Fitting a nanobody to a helix and strand of acylphosphatase

A protein surface where a helix lies beside a beta strand poses a mixed chemical problem. The strand offers backbone groups that need precisely aligned partners, the helix offers charged side chains already comfortable in water, and between them lie hydrophobic residues that a binder must reach without crowding the rest. Here that surface belongs to an acylphosphatase from an unclassified Helicobacter, and the binder is a nanobody.

Target sequence: MTKTIKITITGKVQGVGYRKFSKANADTLGITGTSKNLADGSVEIYAQGEQAPLDTFLDLLKTGPQRANVNDLKCEAIAGKHFSHFEILE

Starting nanobody: QVQLQESGGGLVQTGGSLRLSCKASGRSISSYIVAWSRQAPGKQREFVASIGDGGRITYYSGSVKGRFTVSRDNAKETVYLQMNDLKPEDSAVYYCAATRRPGAWSRLELYDYWGRGTQVTVSS

A model of the two together, with the target as the first chain:
């Protein structure tokens, strides 16, 4: 069953390749959605896919790319959005 | 062998707040992902929230949207669920559960240890 989650990641997560890391892993896992830097320094990700791939994706996002330092990761299940692919938003 | 005991349930009016506690014994909870679930009479068990072993990852169901906060205090071997702006539809028996399995988060079937539950009743 396809689910959509909103993920907010804080820490040293902008300017460290985090969004590129998220897209590469999402594409490998068959996850669609978006990844966006927010003005407060956090990264916002919408991720849509099957539950097991989404859980794997969350574990990868907890680690992040080598240059990142993830402080917190908050997930919320949401409804009603559709994504055809995973894209990085500017 | 970890044993879980919930507490803090009770009767509260609509709009009120409660804080539930999930106290672990037997083994340290610090390496476990902990989830809160709930079950109302005649309904299926529902995922509410979960928190990772380091407390850095939290996951919430859409039904509790910004009203509930999960947290942990590993020194006290306790995980908390702060419930604000309670509604009658939040009335249920609340259970905590724990697992070391990576990727569990909202998948209640992956949780190995379960508490006995605590009743929350929200009146109009």
């Amino acid at each position: 069953m396809t689910k959509t989650i909103k993920i907010t990641i804080t820490g040293k997560v902008q300017g460290v390749g985090y969004r590129k890391f998220s897209k590469a892993n999402a594409d490998t896992l068959g996850i669609t959605g978006t990844s966006k830097n927010l003005a407060d320094g956090s990264v916002e990700i919408y991720a849509q896919g099957e539950q097991a791939p989404l859980d794997t994706f969350l574990d990868l996002l907890k680690t992040g790319p080598q240059r990142a330092n993830v402080n917190d990761l908050k997930c919320e299940a949401i409804a009603g959005k559709h994504f055809s692919h995973f894209e990085i938003l500017e | 062998q970890v044993q879980l005991q919930e507490s803090g349930g009770g009767l509260v009016q609509t709009g009120g707040s409660l804080r539930l506690s999930c106290k672990a014994s037997g083994r340290s909870i610090s390496s476990y992902i902990v989830a809160w679930s709930r079950q109302a009479p005649g309904k299926q068990r529902e995922f509410v929230a979960s928190i990772g072993d380091g407390g850095r990852i939290t996951y919430y169901s859409g039904s509790v949207k910004g009203r509930f906060t999960v947290s942990r205090d590993n020194a006290k071997e306790t995980v908390y669920l702060q419930m604000n702006d309670l509604k009658p539809e939040d009335s249920a028996v609340y259970y905590c559960a724990a697992t070391r399995r990576p990727g569990a988060w909202s998948r209640l079937e992956l949780y190995d240890y379960w508490g006995r539950g605590t009743q929350v009743t929200v009146s109009s």

Residues are numbered sequentially along each chain, not by an antibody scheme. Every structure and binding outcome here is a computed prediction, and none is measured.

At the start, the nanobody's CDR2 and neighbouring framework residue Y60 run along the target's strand, pairing backbone to backbone with its L73, C75 and A77. CDR3 meets the target's helix from Q51 to D59. Each trial mutates the baseline, meaning the best nanobody so far, and is compared with it.

1. What does R56K+Y59E do to CDR2? R56 lies against the target's N71 and hydrogen-bonds to the backbone of V70 and L73, while Y59 rests on the target's I5, L58 and C75. Computed binding drops sharply, and the model cannot place the nanobody reliably. Putting a carboxylate on a hydrophobic patch is a plausible cause, though the lysine may contribute.

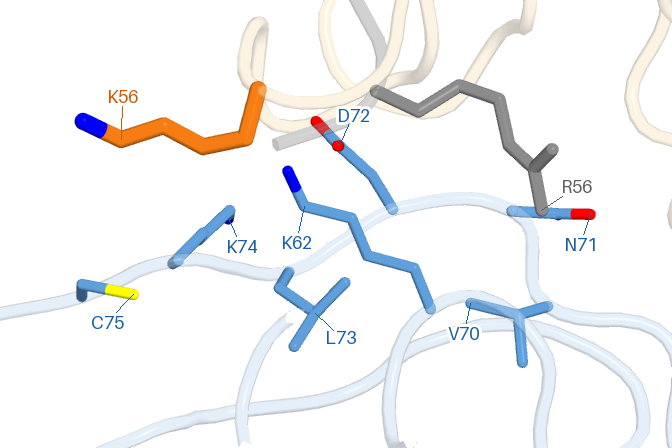
R56K near target residues V70, N71 and L73, with the old side chain in gray, the new one in orange and the target's residues in blue. Only one of the repeated predictions is pictured each time, with dashes for its possible hydrogen bonds; the text counts only contacts that most of the models share.

2. How does S28T+R107D fare? S28, in CDR1, has no lasting contact, while R107, in CDR3, touches the target's Q51 and A52 and forms a salt bridge with its D55. Predicted binding is about unchanged, and the baseline stays. Neither new residue engages the target, and the binder's R56 leaves the target's N71. The salt bridge seems dispensable here, perhaps because water competes well for exposed charges.

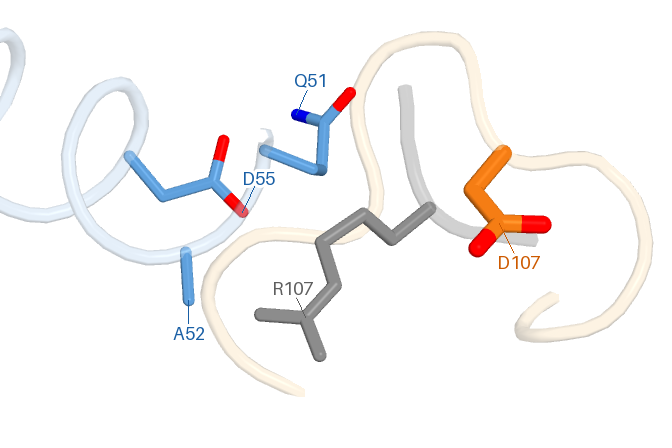
R107D beside target residues Q51, A52 and D55.

3. What follows from G52S+I57V, both in CDR2? G52 makes no regular contact, and I57 sits against the target's K62 and L73. The pair is predicted to improve binding and joins the baseline. V57 keeps the same partners with one carbon fewer, and S52 finds no stable partner. A smaller residue may fit better, or serine may steady the loop, but this trial cannot separate the two.

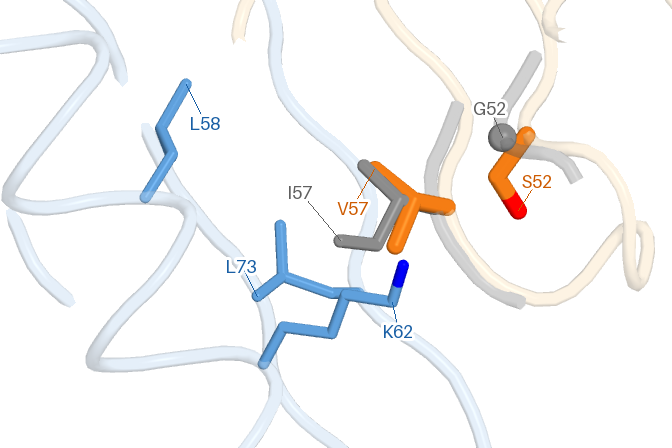
I57V and G52S with target residues L58, K62 and L73.

4. How does the strand pairing take T58R+Y59F? T58 bonds through its backbone to the target's L73 and C75, and Y59 now rests on the target's L58 and C75. Computed binding goes down. R58 keeps the pairing and adds a salt bridge to the target's D72, while F59 trades the target's L58 for I5 and A77. The binder's R56 also loses a hydrogen bond to the target's N71 backbone. The shifted ring, or the loss of strand-friendly threonine, may outweigh the new charge pair.

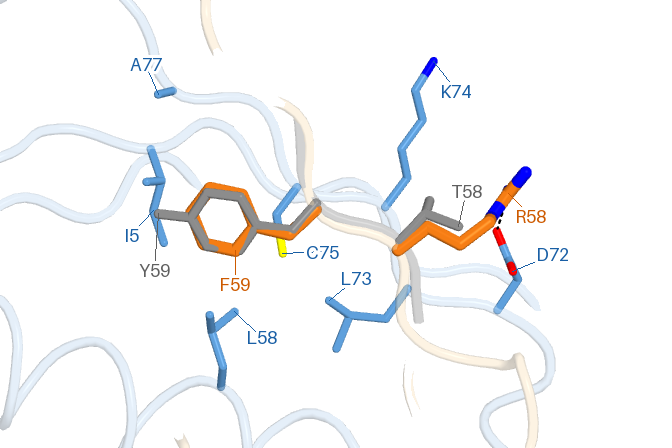
Y59F and T58R among target residues I5, L58, D72, C75 and A77.

5. What comes of I33K+R100T? Neither I33 in CDR1 nor R100 in CDR3 is in sustained contact with the target. By the model, the variant is far more likely to bind, and it becomes the baseline. The new residues also stay off the target, but the binder's D53 gains a salt bridge to target K62, and its G103 backbone and W105 hydrogen-bond to target D59. The bond from R56 to the target's N71 backbone goes. One or both mutations may act indirectly, by settling the loops.

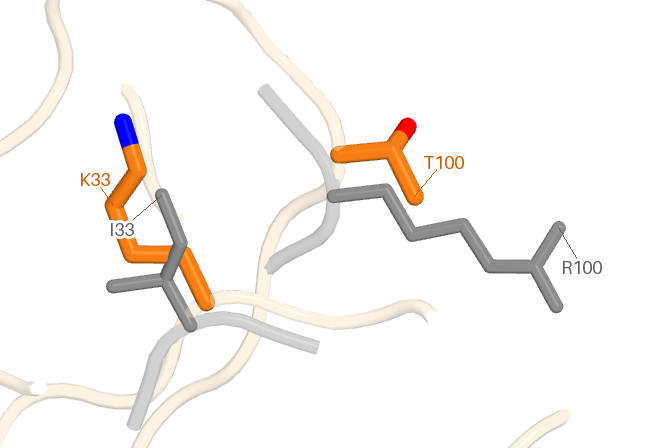
I33K and R100T, with no target residue close enough to be drawn.

6. What happens with R56Q+S106Y? R56 contacts the target's V70, N71 and L73, and S106 in CDR3 hydrogen-bonds to the target's Q51. The change is predicted to impair binding. Q56 keeps the backbone bonds but leans on the target's K62 in place of N71. Y106 spreads over the target's K3, Q51 and D55 and bonds to the Q51 backbone, while the binder's Y59 regains target I5. The contacts give no clear reason for the decline.

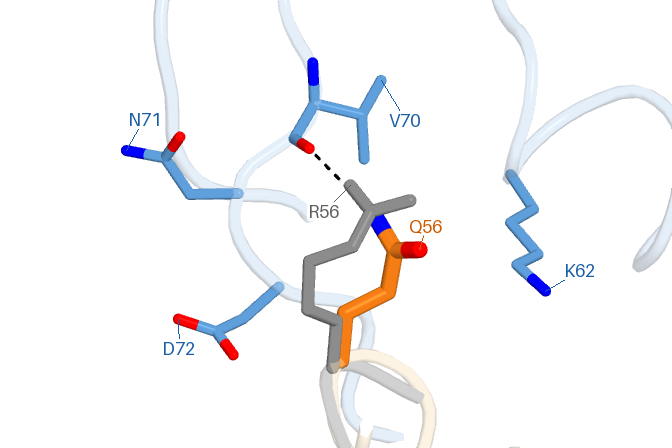
R56Q near target residues K62, V70, N71 and D72.

7. What does S52E do on its own? S52 only grazes the target's K62. The model rates this nanobody less likely to bind. E52 forms a salt bridge with that lysine, but the binder's D53 loses its own, and G103 loses its bond to the target's D59. The glutamate appears to displace an existing partner and unsettle CDR3 in the process.

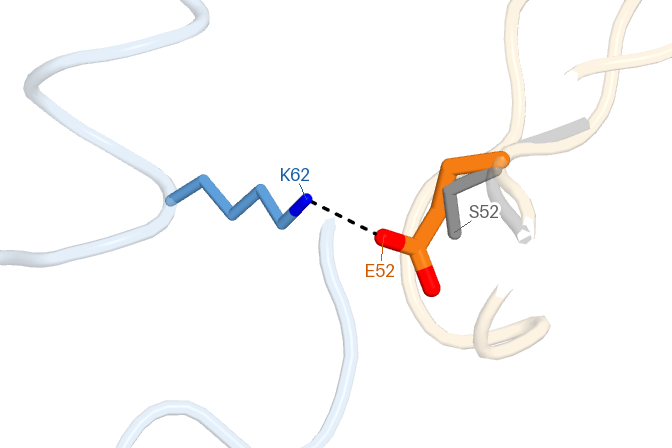
S52E beside the target's K62.

8. How do the loops respond to Y59H+G103E? Y59 covers the target's L58 and C75, and the backbone of G103 hydrogen-bonds to the target's D59. Predicted binding falls steeply, with no dependable model of the complex. Either mutation could be responsible: histidine is a smaller, more polar cover for the hydrophobic patch, and glutamate brings negative charge toward an acidic helix.

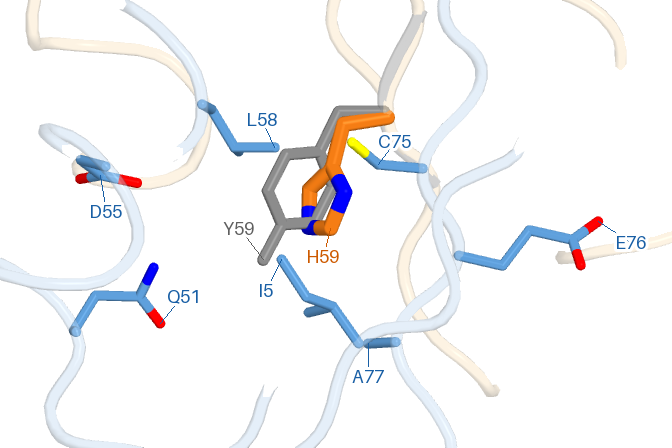
Y59H, laid onto the earlier design's pose, near target residues I5, L58 and C75.

9. What is the effect of V57R+P102M? V57 nestles against the target's K62 and L73, and P102 in CDR3 just brushes the target's D59. The variant is much less likely to bind, by the model, which finds no convincing arrangement. Arginine may be too bulky here and repel the target's lysine, while losing proline may loosen CDR3.

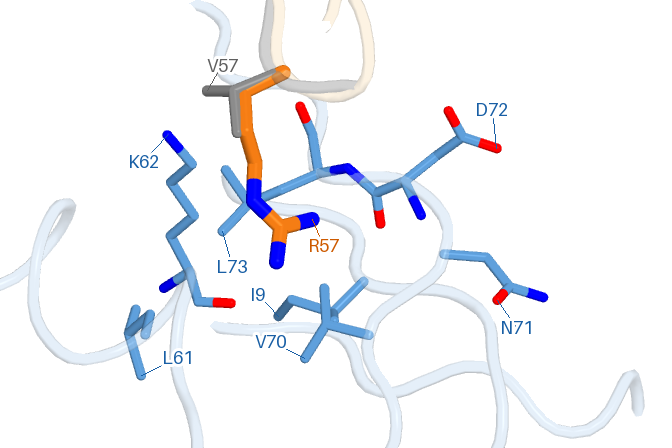
V57R, laid onto the earlier design's pose, near target residues L61, K62 and L73.

10. Where does G103N+W105H leave CDR3? G103 and W105 both hydrogen-bond to the target's D59, and the tryptophan also lies across the target's D55 and L58. Computed binding goes far down, and the nanobody's position becomes uncertain. Histidine can donate a hydrogen bond but offers much less hydrophobic surface, and the loop may need glycine's backbone freedom.

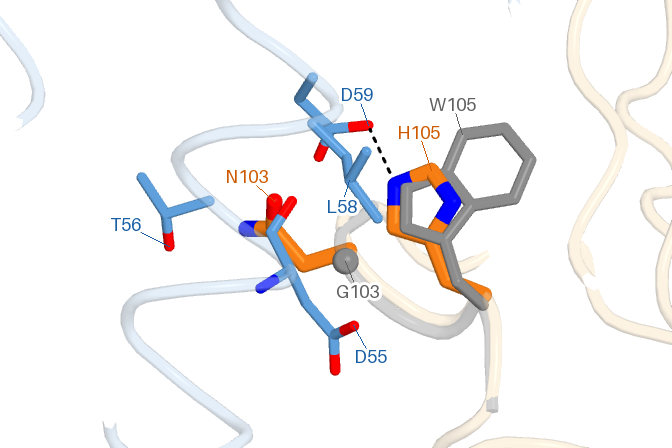
W105H and G103N with target residues D55, T56, L58 and D59.

11. What about W105N+R107Y? W105 contacts the target's D55, L58 and D59, and R107 its Q51, A52 and D55. This pair is predicted to impair binding severely. N105 only hydrogen-bonds to target D55, and Y107 touches and bonds to target Q51. The binder's D53, G103 and S106 lose their polar contacts, though R56 regains the target's N71 backbone. Since R107 was replaceable in trial 2, losing the tryptophan is the likelier cause.

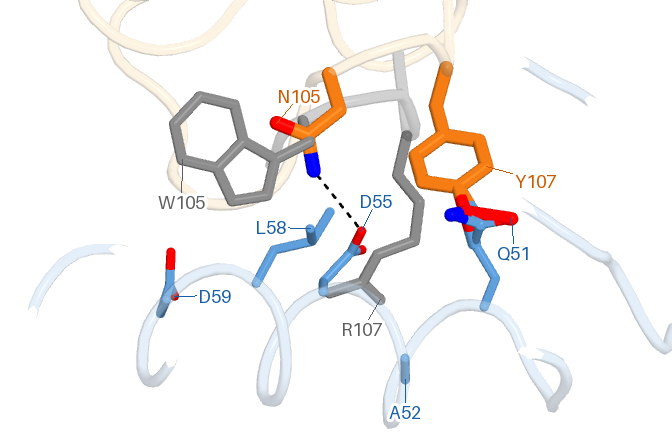
R107Y and W105N along target residues Q51, A52, D55, L58 and D59.

12. What does D53E+G103E bring? D53, in CDR2, pairs with the target's K62, and G103 bonds to the target's D59. The result is a large fall in computed binding. E53 has no consistent partner, and E103 scarcely reaches the target's D55. Both original interactions are gone, and repulsion from the helix's aspartates may add to the cost.

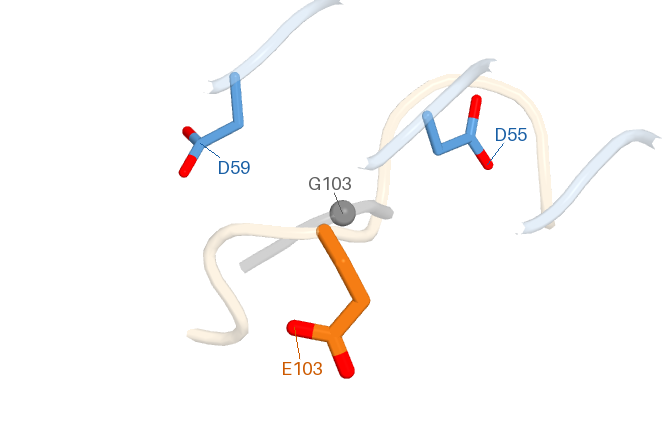
G103E near target residues D55 and D59.

13. How does V57A alone compare? V57 sits against the target's K62 and L73. Computed binding goes up, and the alanine is carried forward. A57 touches both residues still, and now the binder's W105 reaches them too, although D53 loses its salt bridge to target K62. Trimming this side chain seems to make room for the tryptophan, a reading consistent with trials 3 and 9.

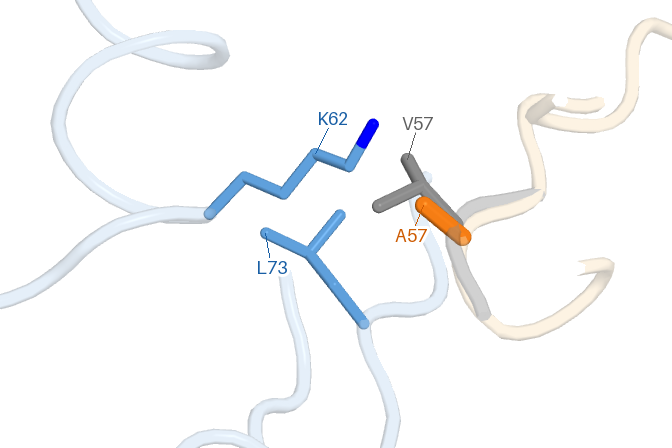
V57A against target residues K62 and L73.

14. What results from R56F+R107K? R56 lies on the target's N71 and pairs with its L73 backbone, while R107 contacts the target's Q51, A52 and D55. Binding is predicted to be far weaker, and no trustworthy complex emerges. Lysine keeps the charge at a position that once tolerated aspartate, so suspicion falls more on phenylalanine at this polar spot, though it is never tested alone.

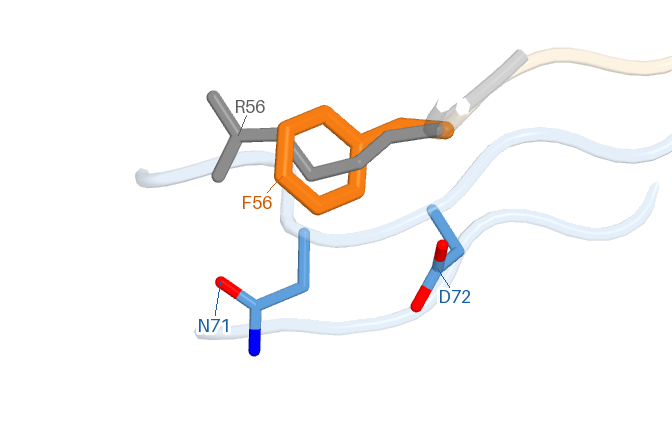
R56F, laid onto the earlier design's pose, beside target residues N71 and D72.

15. What does the single mutation Y59N do? Y59 still rests on the target's L58 and C75. By the model, binding becomes far less likely, and the nanobody has no well-defined placement. Here the loss belongs to one position. A short polar amide probably cannot cover the hydrophobic patch, which also fits the results with glutamate and histidine.

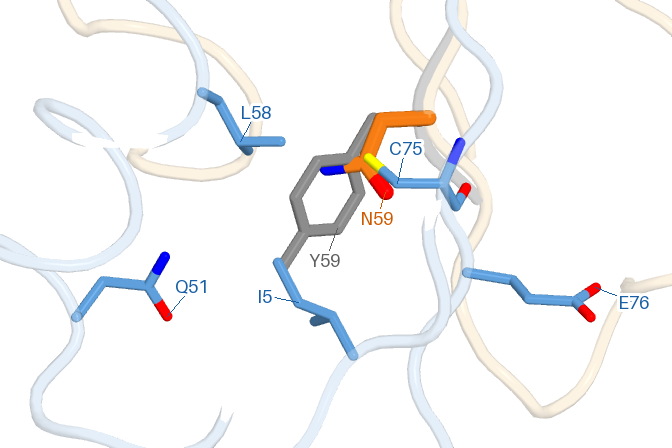
Y59N near target residues I5, L58 and C75.

16. How does G103R+W105H turn out? G103 bonds to the target's D59, as does W105, which now also spans the target's D55, L58, K62 and L73. Predicted binding declines heavily. R103 forms a salt bridge with target D59 and touches D55 and T56. H105 bonds to the target's D55 and D59 and keeps L58, but misses K62 and L73, while the binder's R107 leaves target A52. The added polar contacts apparently cannot replace tryptophan's reach, glycine's flexibility, or both.

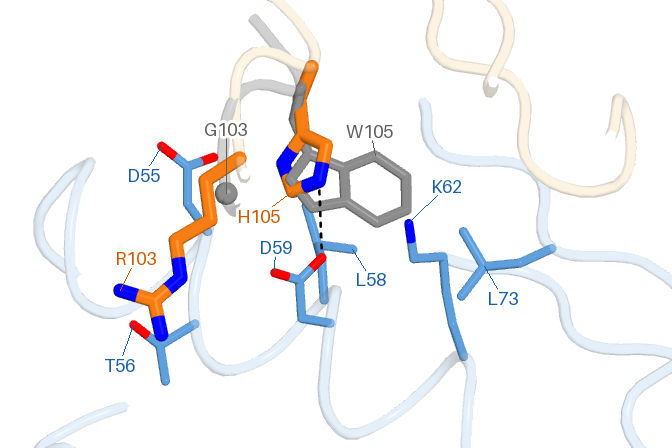
W105H and G103R among target residues D55, L58, D59, K62 and L73.

The best design overall comes from trial 13 and differs from the start by I33K+G52S+I57A+R100T. It is predicted to bind far better than the starting nanobody, with a confidently modelled interface.

Final nanobody: QVQLQESGGGLVQTGGSLRLSCKASGRSISSYKVAWSRQAPGKQREFVASISDGGRATYYSGSVKGRFTVSRDNAKETVYLQMNDLKPEDSAVYYCAATTRPGAWSRLELYDYWGRGTQVTVSS

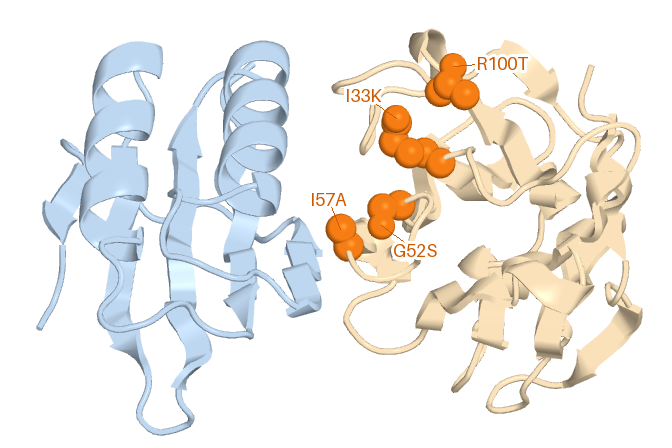
The whole final complex, with the target in pale blue, the binder in pale orange and the side chains that differ from the start as orange spheres.

For this target, the predictions favor a binder that pairs its backbone with the target's strand at L73, C75 and A77, here through R56, T58 and Y60. They favor a large aromatic at binder position 59, with tyrosine faring best, over the target's L58 and C75. A small residue at binder position 57 appears to let W105 span the target's D55, L58, K62 and L73 while hydrogen-bonding to its D59.

The predictions also lean toward keeping the binder's R56, G103 and W105, though these are only ever replaced alongside other mutations. At the rim, S106 meets the target's Q51 and R107 its D55, with the arginine looking less essential. K33 and T100 are favored as a pair despite staying off the target.

The modelled results argue against small polar residues at binder positions 59 and 105, bulk at 57 or 103, and glutamate at 52. Every variant whose new side chain forms a salt bridge is predicted to bind less well, so a close hydrophobic fit beside the paired strand looks more valuable than another charge pair.